# Fitting a minibinder to a BrnT family toxin

How can a small protein grip a surface rich in lysine and arginine? These side chains end in a positive charge but have long, greasy stems, so a partner has to weigh polar contacts against nonpolar ones. That is the problem posed by this site on a BrnT family toxin from the Terrabacteria group.

Target sequence: MQFEWDDAKNDINIRKHGIDFADVPVMFQSPMLVDLDDRTEYGEERWIGIGPFHMIIAVVIYTERGEHRIRIISARKATKYERQRYEQAYPY

Starting minibinder, 75 residues: DEEEERQFNEQMERAEERVDALGLNFASDLTDDPNRVFVEVYSPDGRHRFNGFASIDADELKALADRLIAAVLAQ

This is the structural model for those sequences.
Amino acid sequence: MQFEWDDAKNDINIRKHGIDFADVPVMFQSPMLVDLDDRTEYGEERWIGIGPFHMIIAVVIYTERGEHRIRIISARKATKYERQRYEQAYPY
Amino acid sequence: DEEEERQFNEQMERAEERVDALGLNFASDLTDDPNRVFVEVYSPDGRHRFNGFASIDADELKALADRLIAAVLAQ
Repeated sequence: MQFEWDDAKNDINIRKHGIDFADVPVMFQSPMLVDLDDRTEYGEERWIGIGPFHMIIAVVIYTERGEHRIRIISARKATKYERQRYEQAYPY
Repeated sequence: DEEEERQFNEQMERAEERVDALGLNFASDLTDDPNRVFVEVYSPDGRHRFNGFASIDADELKALADRLIAAVLAQ
């Protein structure tokens, strides 16, 4: 699996959310809740993934760019609701 | 520019703090447009959701956040 992103967007994401896209691939090594991002006006499908990120639950917005390639668009800490959704789906 | 982005980020922090103090959920996400962000405010149980897009403009963001908060509270 290959990961890519826009460096300028990564800089913004670090400033706004404190998450570096370079660390986000770890989220794809654990089960995630994945929904289609229906907020998009774009010509390609976007996905919202909720899953473990270090010691928290995080959310990643991403697209699939052909075979085995993921483009990261945004990453942030999950809201309380999103964390609860994840924990209900994957109780520990 | 630098000052405009700083004022925008400060307003984003204020909006998030207000939403949290009200016991609601606040989310913002980057979009493909580097000059636009997605903002959503929703009820604790996730059943009442309101969202919109704002440019990188502190006044626009404040106006959007105020509308979204008011919409959730009206439920």

All structures and binding outcomes here are computed, and none comes from experiment. Each mutant is made from, and compared with, the working design, meaning the best so far. Residues belong to the binder unless marked as the target's.

## The sheet and its surroundings

Problem. F53, in the third strand, only grazes target R39. What does F53W do?

Solution. Predicted binding is about the same. Tryptophan does rest against target R39, but the added contact brings no evident benefit, and F53 stays.

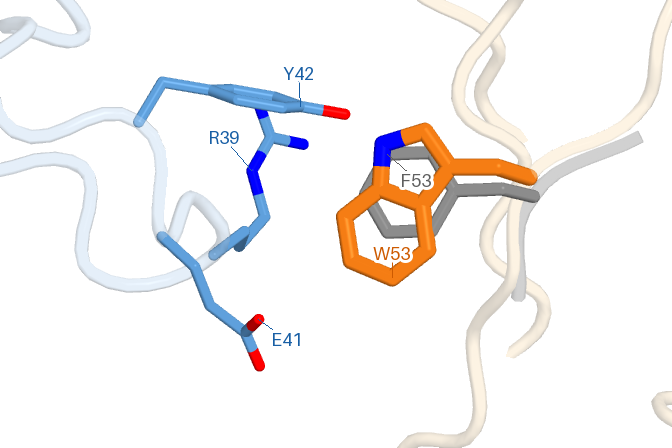
F53W with target R39, E41 and Y42, showing the old side chain in gray, the new in orange and target residues in blue. The close-ups each come from a single predicted structure, whose polar contacts are dashed; the text goes by what most predictions agree on, which may be fewer bonds.

Problem. L30, in the first strand, nestles among target K9, I12, N13 and S74, with a backbone hydrogen bond to the last. How does L30F fare?

Solution. It is a poorer predicted binder and cannot be placed reliably on the target. The rigid ring may be too bulky for the space leucine fills.

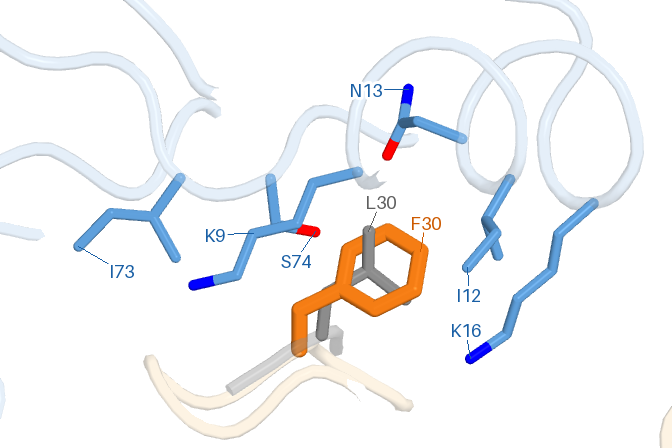
L30F among target K9, I12, N13, K16, I73 and S74.

Problem. F8, in the first helix, brushes target K16. What follows from F8L?

Solution. Expected affinity hardly moves, so F8 remains. Leucine makes no lasting target contact, while L30 picks up one with target K16.

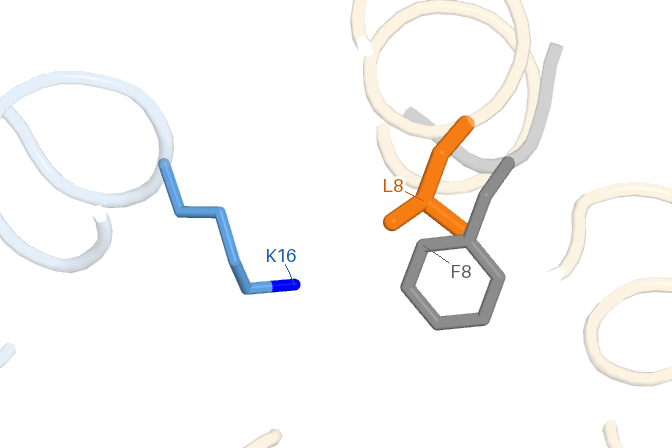
F8L beside target K16.

Problem. N25, in the first strand, lies against target T79. What is the effect of N25W?

Solution. The mutation is expected to reduce affinity. No dependable pose emerges, so crowding by the large indole is only a possible explanation.

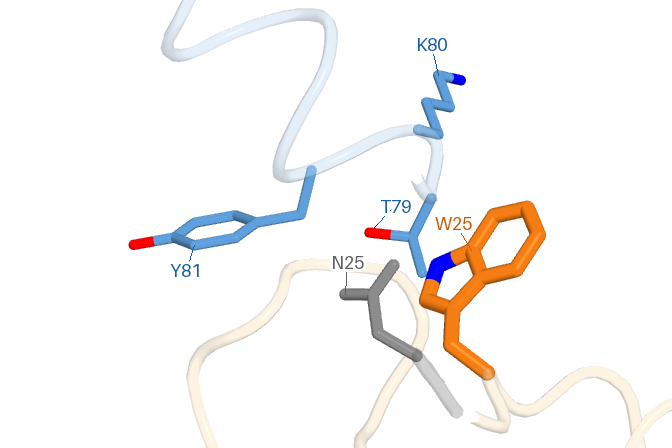
N25W with target T79, K80 and Y81.

Problem. Loop residue D57 has no consistent contact with the target. What happens with D57S?

Solution. The prediction is essentially level, and D57 stays. F53 gains a contact with target E41, but the loop's charge appears to matter little.

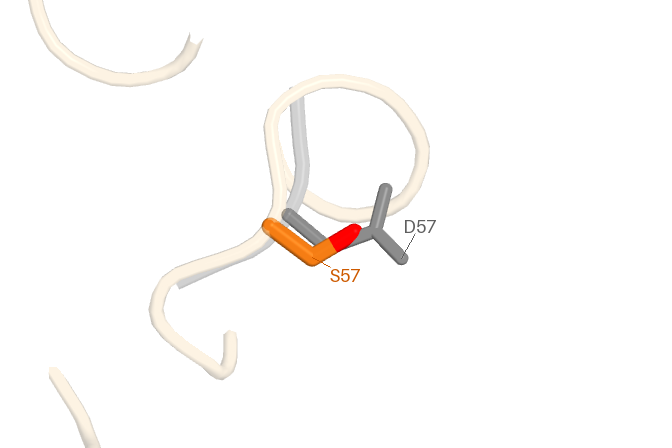
D57S, with no target residue near enough to draw.

Problem. F38, in the second strand, leans on target R39. How does F38L compare?

Solution. It is a better predicted binder and becomes the working design. Leucine still touches target R39, which now also forms a salt bridge with E40 and contacts N51. The smaller side chain probably lets the arginine reach these partners.

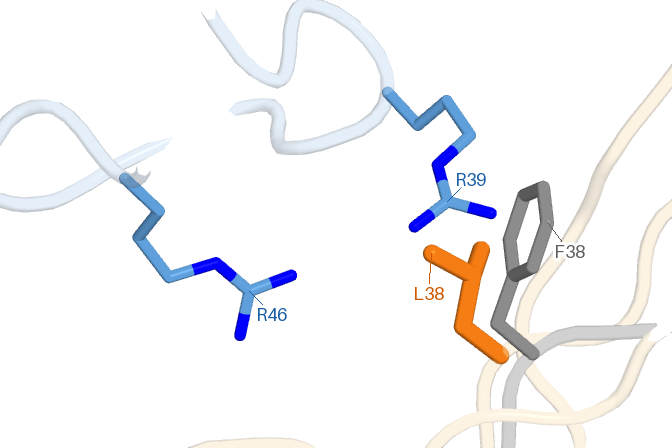
F38L with target R39 and R46.

## The first strand and the adjoining loop

Problem. L30 still sits among target K9, I12, N13 and S74. What does L30Y do?

Solution. The predicted loss is large. Tyrosine touches target I12 and K16 but gives up the other contacts, including the backbone hydrogen bond to target S74. Together with L30F, this suggests a pocket too tight for aromatic rings.

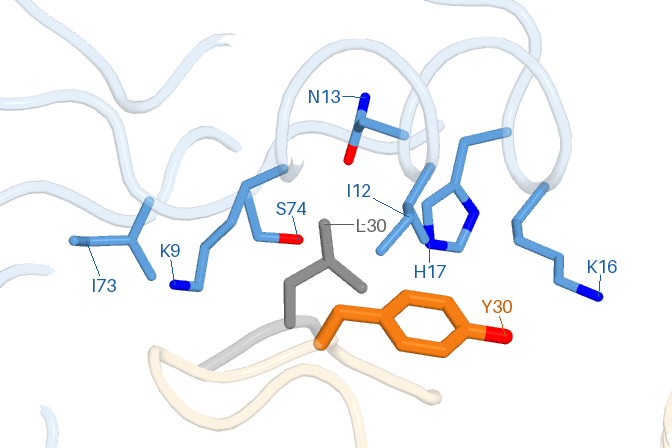
L30Y among target K9, I12, N13, K16, H17, I73 and S74.

Problem. P34, in the loop after the first strand, makes only glancing contact with target K9. How does P34L fare?

Solution. It is expected to be a much weaker binder, and its placement is uncertain. Proline restricts the backbone, so it may hold this loop in shape despite scarcely meeting the target.

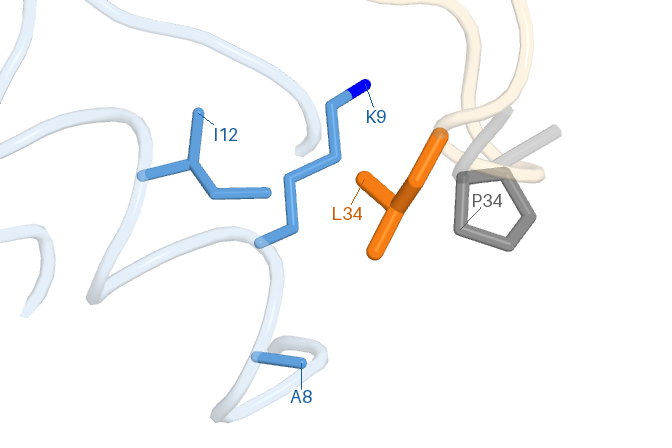
P34L near target A8, K9 and I12.

Problem. Its neighbour D33 also just reaches target K9. What comes of D33E, which keeps the charge and adds a methylene?

Solution. This is expected to enhance affinity, and the working design becomes F38L+D33E. E33 takes over from D32 in making a backbone hydrogen bond to target K9. N25 gains a hydrogen bond to the backbone of target Y81, and L30 meets target K16. With no new salt bridge, a subtle reseating of the binder seems the likeliest cause.

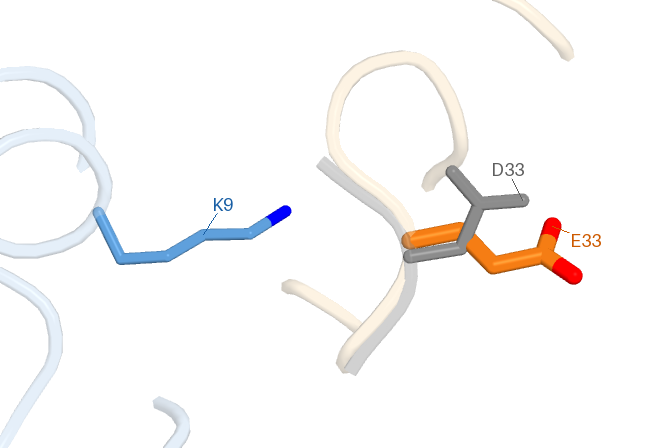
D33E beside target K9.

## The helix, first strand and loop

Problem. M12, in the first helix, lightly touches target K16. What is the effect of M12T?

Solution. The mutant is a far poorer predicted binder, with no trustworthy pose. So faint a contact hardly explains this. Threonine, short and branched near the backbone, may disturb the helix or its packing within the binder.

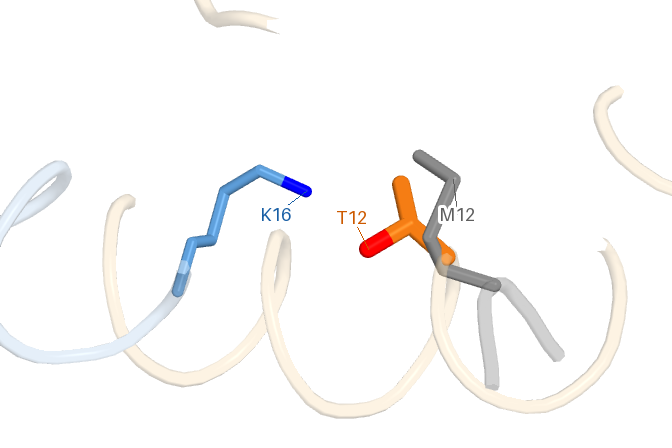
M12T laid onto the earlier design's pose, beside target K16.

Problem. N25 now touches target T79 and hydrogen-bonds to the backbone of target Y81. How does N25M compare?

Solution. Predicted affinity is about equal, so N25 stays. Methionine lies against target Y81, and this nonpolar contact may offset those it gives up. Its flexible chain seems easier to accommodate than tryptophan.

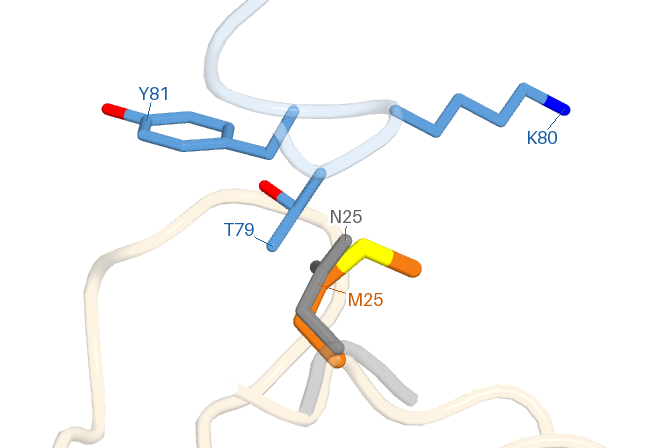
N25M with target T79, K80 and Y81.

Problem. In the working design, loop residue D32 only skims target K9, R46, R71 and I73. What does D32Q do?

Solution. It brings a large predicted loss and leaves the binding arrangement unresolved. Glutamine is longer and neutral, whereas this basic neighbourhood may favor a compact acid.

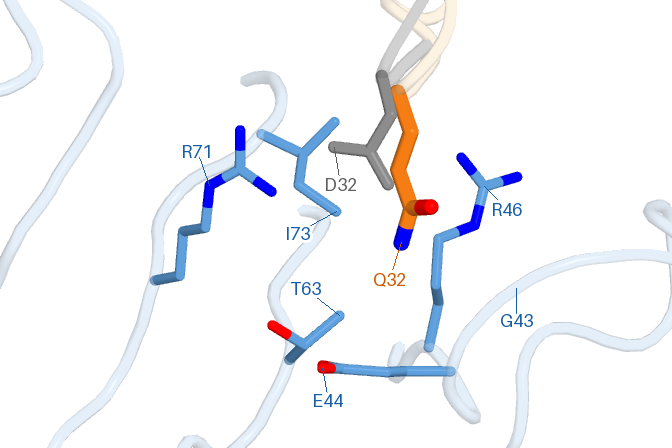
D32Q laid onto the earlier design's pose, near target E44, R46, R71 and I73.

Problem. N9, in the first helix, has marginal contact with target K16. What follows from N9E?

Solution. Expected affinity is little changed, and N9 stays. Glutamate forms salt bridges with target R15 and K16, but these may only repay the cost of taking the charges partly out of water.

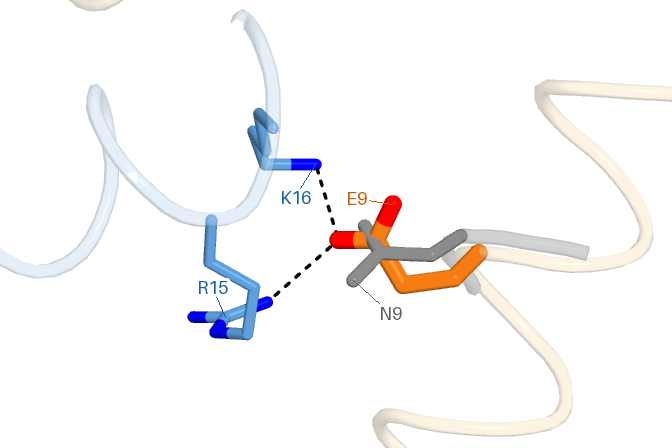
N9E with target R15 and K16.

Problem. S28, in the first strand, makes a backbone hydrogen bond to target H17. How does S28L fare?

Solution. It is expected to be a stronger binder, and S28L joins the working design. Leucine keeps the bond and adds packing against target H17, which probably drives the gain. On the helix, E5 settles against target R15 and pairs with target K16, which F8 also contacts. Meanwhile L30 lets go of target K16, and N51 of target R39.

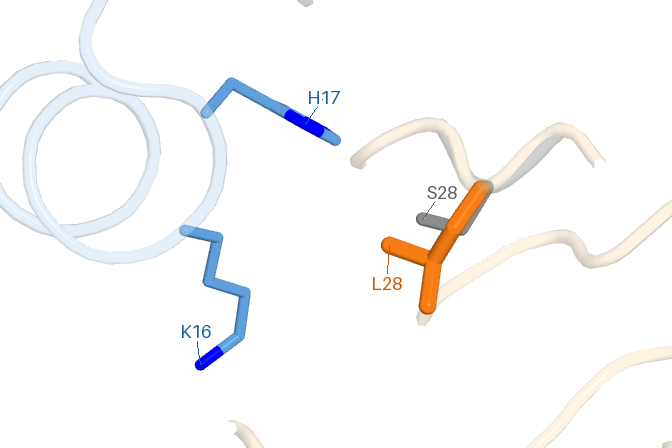
S28L with target K16 and H17.

Problem. Helix residue E5 rests on target R15 and forms salt bridges with target R15 and K16. What happens with E5D?

Solution. Predicted binding holds steady, and E5 is retained. Aspartate makes the same contacts, suggesting that either length of acid can reach this pair.

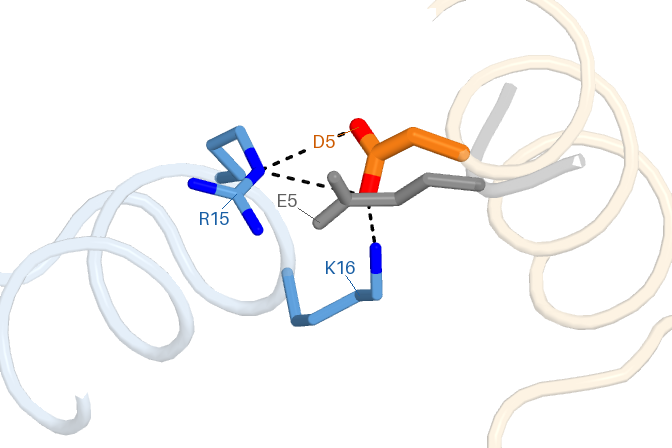
E5D with target R15 and K16.

Problem. F26, in the first strand, scarcely meets target T79. What is the effect of F26Q?

Solution. It is expected to reduce affinity sharply. Glutamine's own contact is just as faint. A27 gains a contact with target R76, but the E5 salt bridge to target K16 disappears, as does packing of F53 against target T40 and I56 against target K16. These scattered changes suggest that the ring supports the binder's own fold.

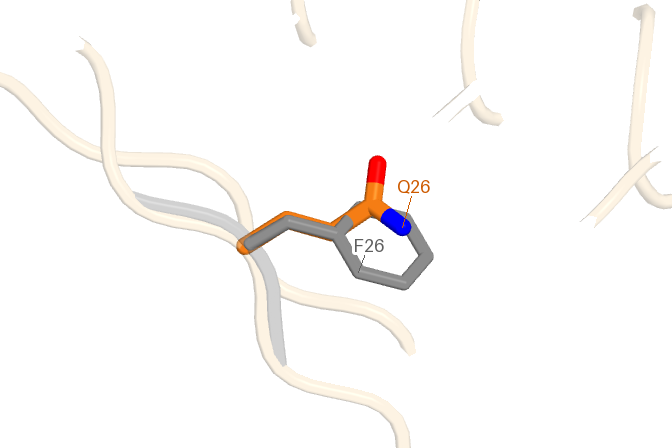
F26Q, with no target residue close enough to show.

Problem. L28 meets target H17 through both packing and a backbone hydrogen bond. How does L28N compare?

Solution. It is a much poorer predicted binder. The backbone bond survives and N51 regains target R39, but the packing on target H17 goes, along with the helix contacts that came with S28L. Asparagine is near leucine in size, so nonpolar surface is probably what it, like serine, lacks.

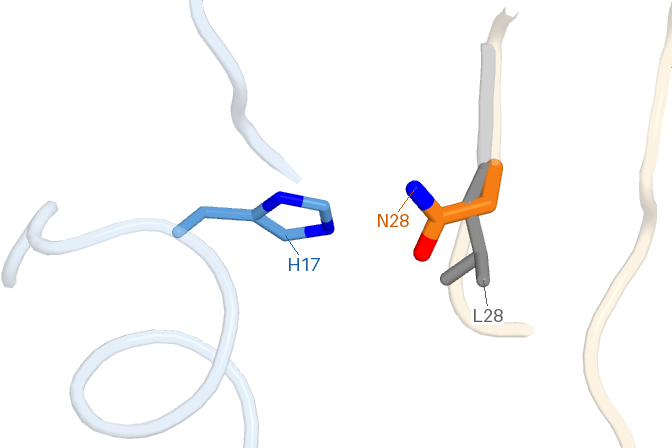
L28N beside target H17.

Problem. Loop residue D32 now forms a salt bridge with target R46 while lying near the like charge of target E44. What does D32H do?

Solution. The predicted loss is large, and the mutant has no well-defined pose. As with glutamine, giving up the small acid seems to cost more than any relief from repulsion returns.

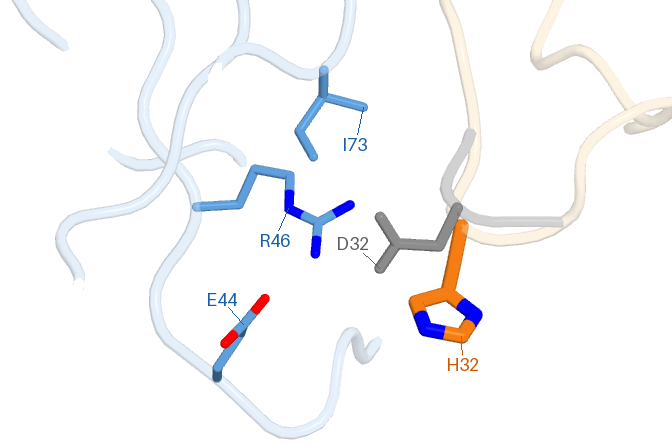
D32H laid onto the earlier design's pose, near target E44, R46 and I73.

## The whole interface

The best design of the series is S28L+D33E+F38L, a far better predicted binder than the start, with a confidently modelled interface.

Its sequence: DEEEERQFNEQMERAEERVDALGLNFALDLTDEPNRVLVEVYSPDGRHRFNGFASIDADELKALADRLIAAVLAQ

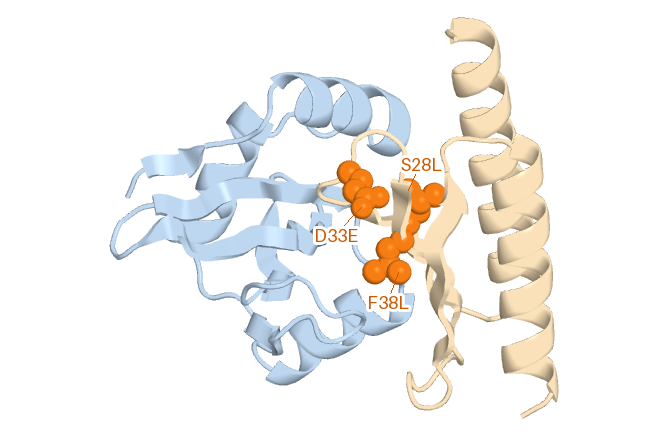
The final complex, with the target pale blue, the binder pale orange and side chains that differ from the start as orange spheres.

The predictions favor an interface built around the first strand and its loop: leucine at 28 against target H17, leucine at 30 beside target I12 and S74, aspartate at 32 near target R46, and glutamate at 33. In the second strand, they prefer leucine to phenylalanine at 38, where target R39 pairs with E40. D29 bridges target R39 and R76, and Y42 lies on target T79 and Y81, though neither is varied here.

They disfavor aromatic rings at 30, tryptophan at 25, small polar residues at 28 and loss of the acid at 32. M12, F26 and P34 are best preserved, probably for the binder's shape. On the helix, either acid serves at 5, while another at 9 adds salt bridges without a predicted gain.